This nanobody covers a patch on the winged helix DNA-binding domain-containing protein from Microbacterium, a patch built from the end of one helix and the loops beside it. The middle of the patch is greasy, and charged and polar groups surround it. Both the structures and the binding effects described here are computed, taken from a structure prediction model's own assessment of the interface, and nothing has been measured.

Target sequence: MNGTTWLSGANADSPRVSPVHRVRLAPAAARLWRVVAPDGRVIGHLQALGDGPSVRWVAKRFHVASRAFRELGEFWSADDAVQSLLFAR

Starting nanobody sequence: QVQLVESGGGLVQAGGSLRLSCGASGTISSFFLMGWYRQASGKQRELVASINSGGRTIYADSVKGRFTISRDNAKNTVYLQMNSLKPEDTAVYYCKAVTYYGRAFTDYWGQGTQVTVSS

Structure prediction before any mutation:
Amino acid sequence: MNGTTWLSGANADSPRVSPVHRVRLAPAAARLWRVVAPDGRVIGHLQALGDGPSVRWVAKRFHVASRAFRELGEFWSADDAVQSLLFAR
Amino acid sequence: QVQLVESGGGLVQAGGSLRLSCGASGTISSFFLMGWYRQASGKQRELVASINSGGRTIYADSVKGRFTISRDNAKNTVYLQMNSLKPEDTAVYYCKAVTYYGRAFTDYWGQGTQVTVSS
């Protein structure tokens, strides 16, 4: 485990992210996680849309100038959403 | 000091192909993310494709099925094979790479290479 133990009932919606991206996912709300860099900075958010095998992952980043979240896209895997956040920085 | 150098841009007729390359110079161990952005005149810069060190790729919808990103980790080089080019693909293409150094992510950008697709 990458330092996290997941209960069986919670794992259907839990994001799976490759350690190659060197981020940590911290829960922010029921279906929302902060994507946290190793230095503790939040680089964006992941939001789960739907549930079960049809779940999609929305990558979001807060834009200070517009004071709003901007969606980078919807992805079938959380790993792709994280990669998009990292590359868009 | 690390520099990214793009090559392979040029003028091509619609339906044609080009292959872009981007190599790193200077002292650096590796990039975990590499890829391409493009910027057409008067428009915002947009993602084209990215690839991580494990080979996982992401493409913009506008290029899926036509463009292929690949990388050579030993050479710290990323490639973009662009097939079935359209005039809408005309832009300056920028290489970007991301490394992890210290406790922070660091971004590197190339200077850009012009791709022009004529009718």

Numbering runs sequentially along each chain, so the nanobody numbers follow no antibody scheme. On the target, L86 and F87 form the greasy center, with D80, Q83 and S84 earlier on the same helix. R22, V23, A37, P38 and D39 line one side, and R89 closes the chain.

In the starting design, the binder's L33, Y37, L47 and S50 gather around the target's F87, and the side chains of Y37 and K96 hydrogen-bond to that residue's backbone. The binder's N52, R56 and I58 cover the helix, with R56 forming a salt bridge to the target's D80. From CDR3, Y100, R103, F105 and D107 reach the target's R22, P38, D39 and R89. This design is the first current lead.

## Trial 1: L33I/Y100L

L33I in CDR1 and Y100L in CDR3 are made together, and predicted binding is stronger; both carry forward. I33 keeps L33's contacts with the target's Q83, L86 and F87, and L100 still packs against R22 and P38 without tyrosine's ring or hydroxyl. Aliphatic side chains therefore seem to suit both places, but such similar contacts don't explain the gain or show which mutation brings it.

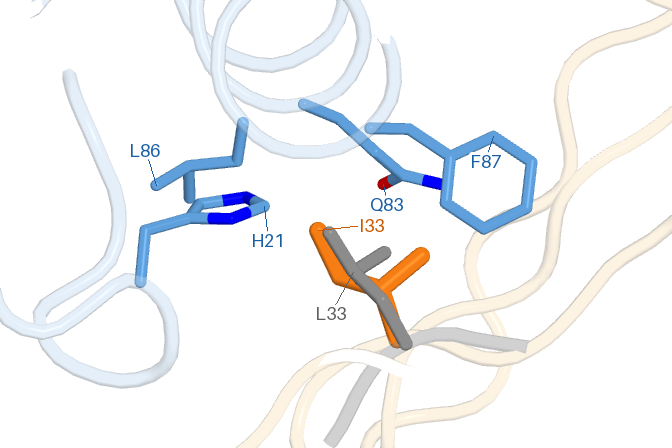
Close-up of L33I, with the old side chain in gray, the new one in orange and the target's H21, Q83, L86 and F87 in blue. The close-ups each come from a single predicted structure, whose polar contacts are dashed; only those that persist from model to model count as bonds in the text.

## Trial 2: N52T/A104G

This trial pairs N52T in CDR2 with A104G in CDR3. Predicted binding is weaker, and the current lead stands. N52 hydrogen-bonds to the target's Q83 and packs against it; T52 keeps only the packing. Residue 104 has marginal contact with the target's D39 either way. The lost hydrogen bond is a likely contributor, though the pair leaves the share of each mutation open.

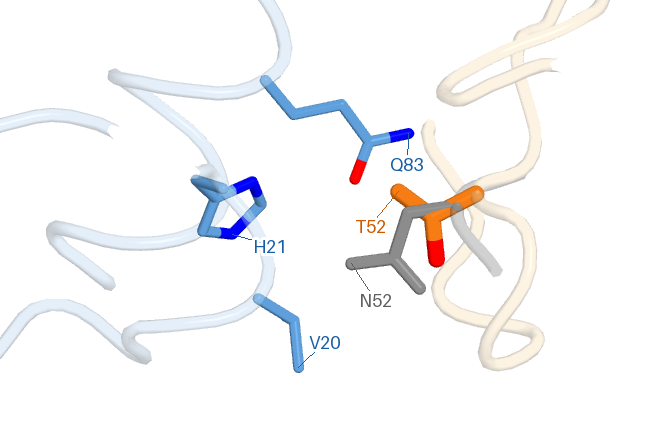
Close-up of N52T beside the target's V20, H21 and Q83.

## Trial 3: T99D

T99D, in CDR3, is predicted to be neutral, and the lead is unchanged. Neither threonine nor aspartate holds a steady contact with the target, which probably explains why the added negative charge matters so little. Small changes elsewhere, including the loss of a hydrogen bond from the binder's R56 to the target's S77, come at no visible cost.

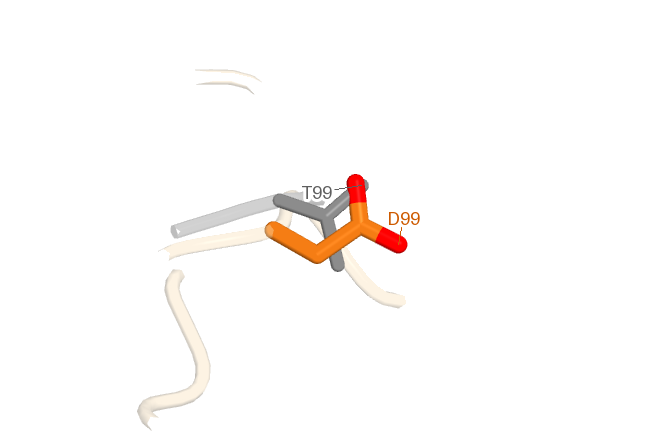
Close-up of T99D, where no target residue lies close enough to be drawn.

## Trial 4: R56N/T106Q

R56N in CDR2 and T106Q in CDR3 are together predicted to be tolerated, with no real change in binding, so neither is adopted. R56 forms a salt bridge with the target's D80, and its backbone hydrogen-bonds to Q83. N56 gives up the charge but hydrogen-bonds to both D80 and Q83, and the backbone bond survives. Polar contact may be enough to stand in for the salt bridge. Residue 106 stays at the margin, near the target's R89.

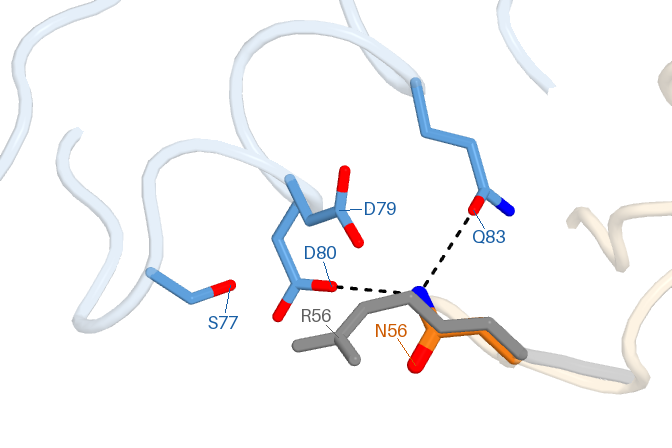
Close-up of R56N with the target's S77, D79, D80 and Q83.

## Trial 5: I51E/R103L

With I51E in CDR2 and R103L in CDR3, predicted binding is about the same, and the current lead stays. R103's side chain hydrogen-bonds to the backbone of the target's P38, and leucine cannot. L103 still packs against P38 and D39, and the backbone pairing with D39 remains, which may be why the loss is absorbed. Residue 51 only grazes the target's Q83 before and after.

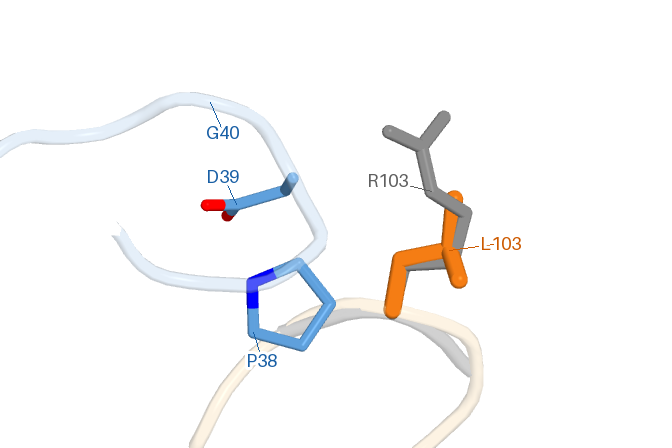
Close-up of R103L near the target's P38, D39 and G40.

## Trial 6: F32Y/I58T

F32Y in CDR1 joins I58T in CDR2, for a predicted loss; the lead does not change. Y32 moves its packing from the target's R22 to V20. T58 still meets Q83 but no longer packs against D80. Threonine is smaller and more polar than isoleucine, so weaker packing on the helix is a plausible cause, but the two mutations cannot be separated here.

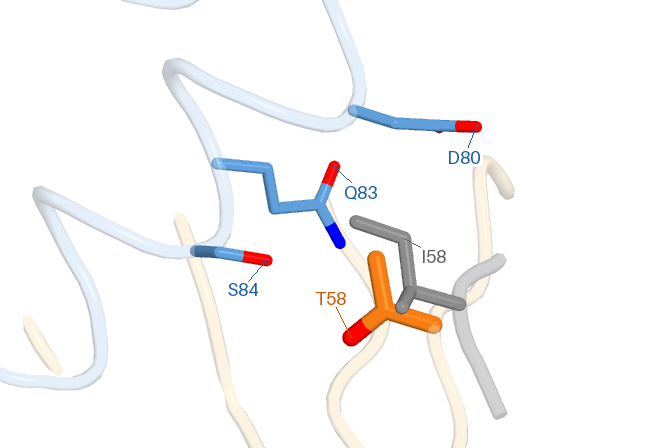
Close-up of I58T with the target's D80, Q83 and S84.

## Trial 7: G35V/L100F

G35V in CDR1 and L100F in CDR3 are together predicted to be severely damaging, and both are dropped. G35 sits beside the target's F87, and L100 packs against R22 and P38. The model finds no reliable placement for the variant, so there are no new contacts to interpret. Added bulk at either position could be to blame.

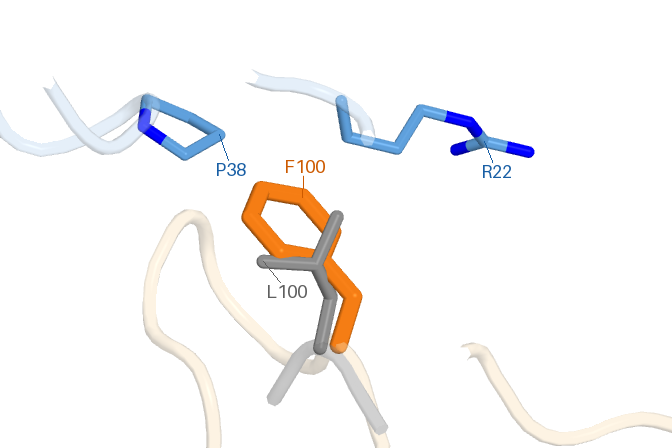
Close-up of L100F, with the variant laid onto the earlier design's pose beside the target's R22 and P38.

## Trial 8: I33F/I58V

I33F in CDR1 and I58V in CDR2 make predicted binding much weaker, so the lead keeps both isoleucines. F33 still packs against the target's Q83 and F87 but loses L86, while V58 retains only a slight contact with Q83. The whole binder also moves on the target. The larger ring at 33 may fit poorly and the shorter side chain at 58 may reach less, but the trial can't divide the loss between them.

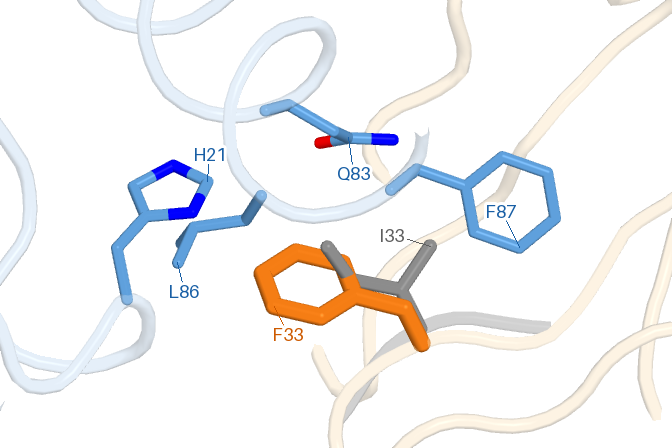
Close-up of I33F among the target's H21, Q83, L86 and F87.

## Trial 9: R56Y

R56Y, a single mutation in CDR2, is predicted to be deleterious, and R56 stays. The arginine's salt bridge to the target's D80 disappears, and Y56 packs against S18 and H21 instead. The backbone hydrogen bond to Q83 survives, so it cannot account for the loss. More likely, the new aromatic packing does not repay the lost polar contact with D80.

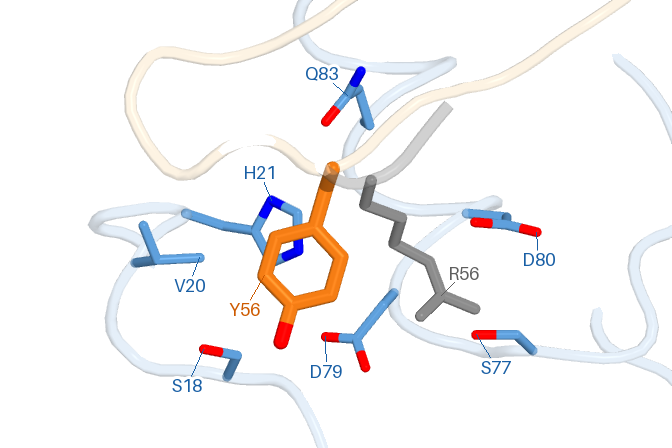
Close-up of R56Y, with the target's S18, V20, H21, S77, D79, D80 and Q83 drawn.

## Trial 10: R56H/R103N

R56H in CDR2 and R103N in CDR3 leave predicted binding essentially level, and the lead is kept as it was. H56 replaces the salt bridge with a hydrogen bond to the target's D80, and the backbone bond to Q83 persists. N103 loses the side-chain bond to P38's backbone but keeps its packing and its backbone pairing with D39. Retained polar contact with D80 may again be what makes the change at 56 acceptable.

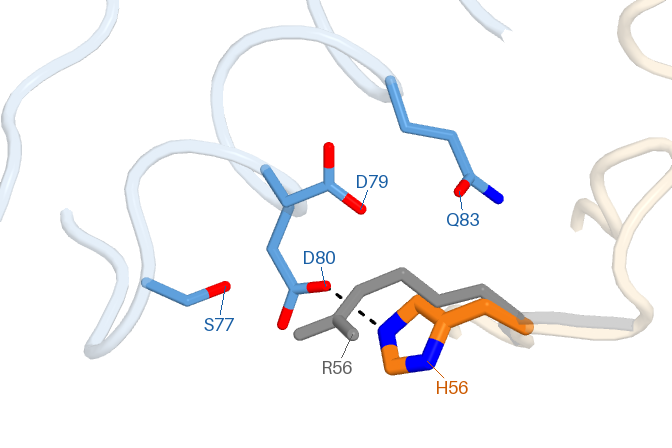
Close-up of R56H with the target's S77, D79, D80 and Q83.

## Trial 11: G54R/T57K

G54R and T57K, both in CDR2, are predicted to be advantageous together, and both enter the current lead. G54 has only a marginal contact with the target's V20, whereas R54 packs against it. K57 makes no steady contact, and R56 gives up its contacts with S77 and D79 while keeping D80. The longer side chain at 54 offers a plausible source for the gain, but K57's part is unresolved.

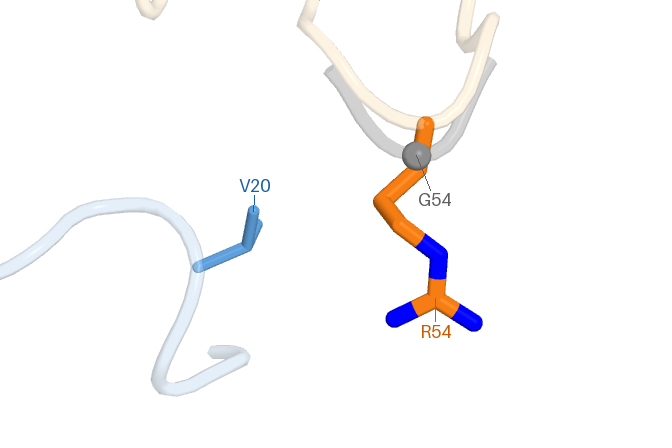
Close-up of G54R beside the target's V20.

## Trial 12: G35M/I58Y

G35M in CDR1 comes with I58Y in CDR2. The predicted loss is large, and the lead remains in place. G35 lies close to the target's F87, and I58 packs against D80 and Q83. Once more the model gives no dependable placement, so the contacts cannot explain the failure. Both new side chains are much larger, which makes crowding a reasonable suspicion at either position.

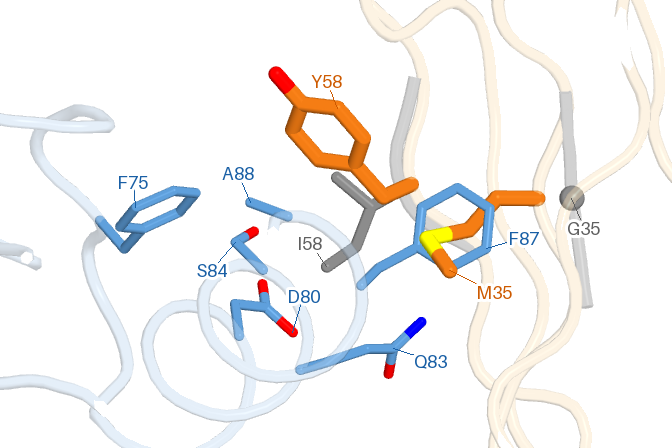
Close-up of I58Y and G35M, laid onto the earlier design's pose, with the target's F75, D80, Q83, S84, F87 and A88.

## Trial 13: F32Y/I58T

The pair F32Y/I58T returns, now on a lead that carries R54 and K57, and predicted binding is much weaker; neither mutation is kept. This time Y32 packs against the target's R22 and hydrogen-bonds to it, and T58 still touches both D80 and Q83. The binder's F105 loses its packing against R22. These contacts do not account for so large a drop, and an added hydrogen bond evidently does not rescue the pair.

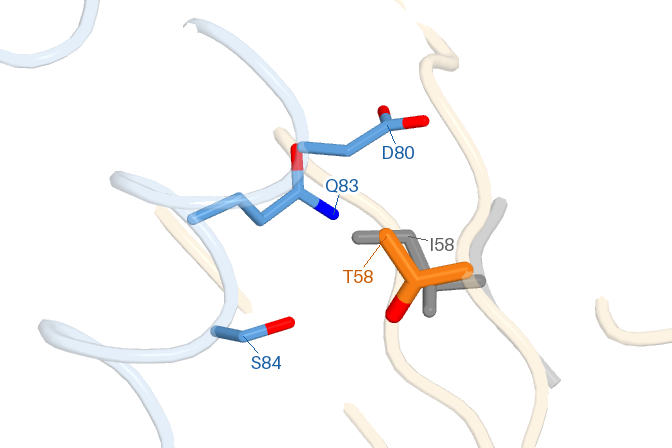
Close-up of I58T on the newer lead, with the target's D80, Q83 and S84.

## Trial 14: R103Q

R103Q, alone in CDR3, is predicted to be neutral, so R103 remains by default. Q103 loses the side-chain hydrogen bond to the backbone of the target's P38. It keeps the packing against P38 and D39 and the backbone pairing with D39, which probably matter more than the arginine's charge.

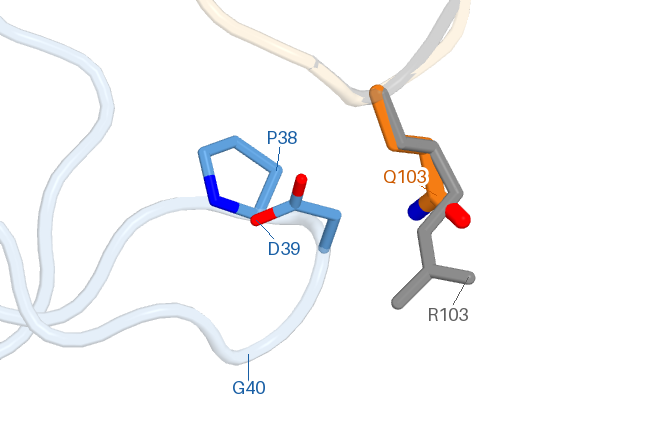
Close-up of R103Q near the target's P38, D39 and G40.

## Trial 15: K96R

K96R, in CDR3, is predicted to be highly damaging, and the lead retains K96. The lysine's side chain hydrogen-bonds to the backbone of the target's F87 and packs against that residue. R96 instead forms a salt bridge with D80, in a different overall placement of the binder. The positive charge is conserved, so charge alone does not appear to meet the need here; arginine's larger size may be the problem.

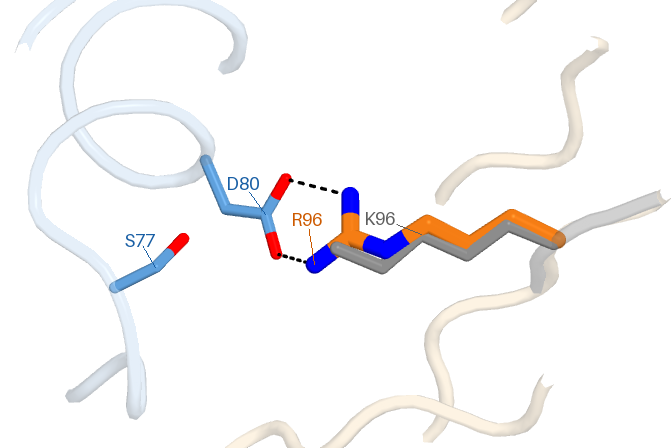
Close-up of K96R, with the old binder laid onto the new pose near the target's S77 and D80.

## Trial 16: V98L/L100S

V98L and L100S, both in CDR3, bring a large predicted loss, and the lead is unchanged. L98 keeps V98's packing against the target's F87 and adds L86. S100 loses L100's packing against R22 and P38, leaving a faint contact with V20, and the binder's R103 loses its backbone pairing with D39. Serine's small, polar side chain is the likelier culprit, though the pair does not isolate it.

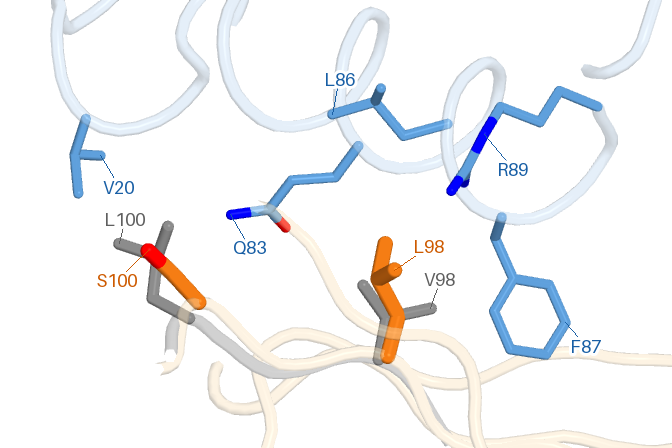
Close-up of V98L and L100S, with the old binder laid onto the new pose and the target's V20, Q83, L86, F87 and R89 drawn.

## Trial 17: S50G

S50G, a lone mutation in CDR2, makes predicted binding far weaker, so S50 stays. S50 hydrogen-bonds to the target's Q83 and packs against F87. Glycine has no side chain to do either, and only slight contact with the two residues remains. That loss is a straightforward candidate for the cause.

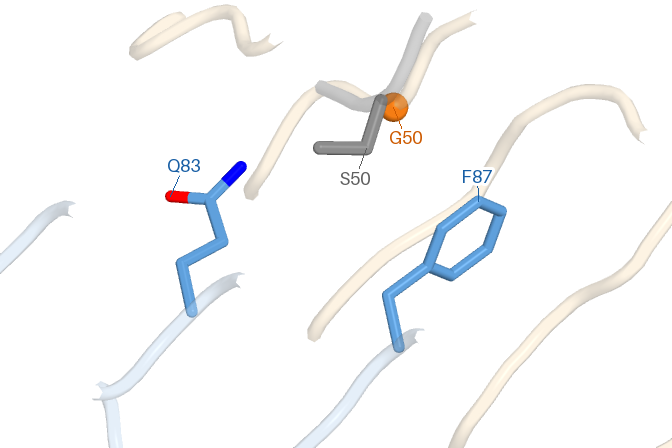
Close-up of S50G beside the target's Q83 and F87.

## Trial 18: F32I

F32I, in CDR1, gives a predicted gain and joins the lead. F32 packs against the target's R22; I32 packs against both R22 and H21. Nearby, the binder's I33 also reaches H21, and N52 adds a hydrogen bond to it. A compact aliphatic side chain may let this corner sit better against H21.

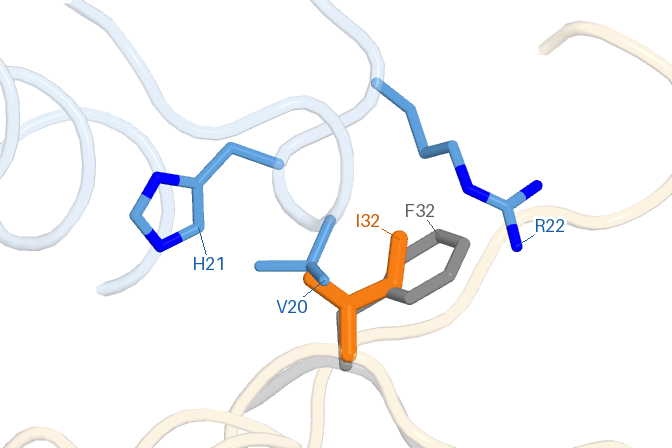
Close-up of F32I with the target's V20, H21 and R22.

## The final lead

The overall best design is the lead after F32I. It carries F32I, L33I, G54R, T57K and Y100L, and its predicted binding is far stronger than the starting design's.

Final nanobody sequence: QVQLVESGGGLVQAGGSLRLSCGASGTISSFIIMGWYRQASGKQRELVASINSRGRKIYADSVKGRFTISRDNAKNTVYLQMNSLKPEDTAVYYCKAVTLYGRAFTDYWGQGTQVTVSS

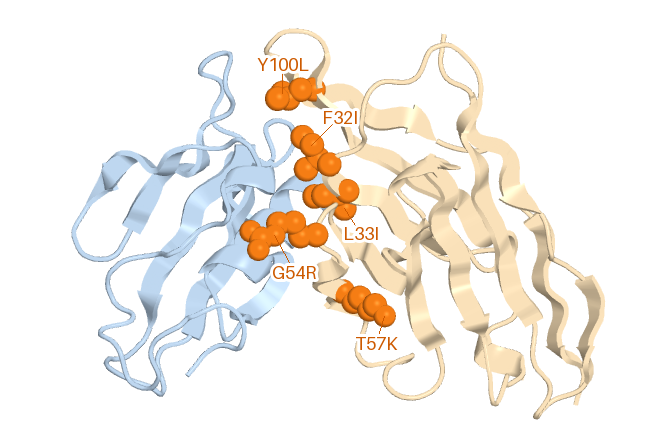
The whole final complex, with the target in pale blue, the binder in pale orange and the side chains that differ from the start shown as orange spheres.

## What this target favors in a binder

The predictions favor a snug, mostly aliphatic surface over the target's L86 and F87, framed by a few well-placed polar groups. At binder position 32, isoleucine is preferred to phenylalanine, and tyrosine appears only in losing pairs. Isoleucine also serves at 33, where phenylalanine fails alongside I58V. I58 is best left alone: threonine, valine and tyrosine all appear in losing pairs, though none was tried by itself. G35 probably needs to stay small, since valine and methionine both feature in severe losses.

The clearest polar requirements are S50, which meets Q83 and F87, and K96, which holds F87's backbone; the single mutations S50G and K96R are both costly. N52 is worth keeping for its hydrogen bonds to Q83 and H21, with some doubt because N52T was tested only with A104G. Position 56 wants a side chain that makes polar contact with D80: arginine, asparagine and histidine are all compatible with good predicted binding, while tyrosine is not.

In CDR3, leucine looks suitable at 100, against R22 and P38, while phenylalanine and serine there belong to failed pairs. Position 103 is forgiving as long as its packing and backbone pairing with D39 persist. Arginine at 54 offers useful reach toward V20, although its benefit is not separated from that of K57. The main things to avoid are extra bulk near F87 and the loss of the small polar contacts around Q83.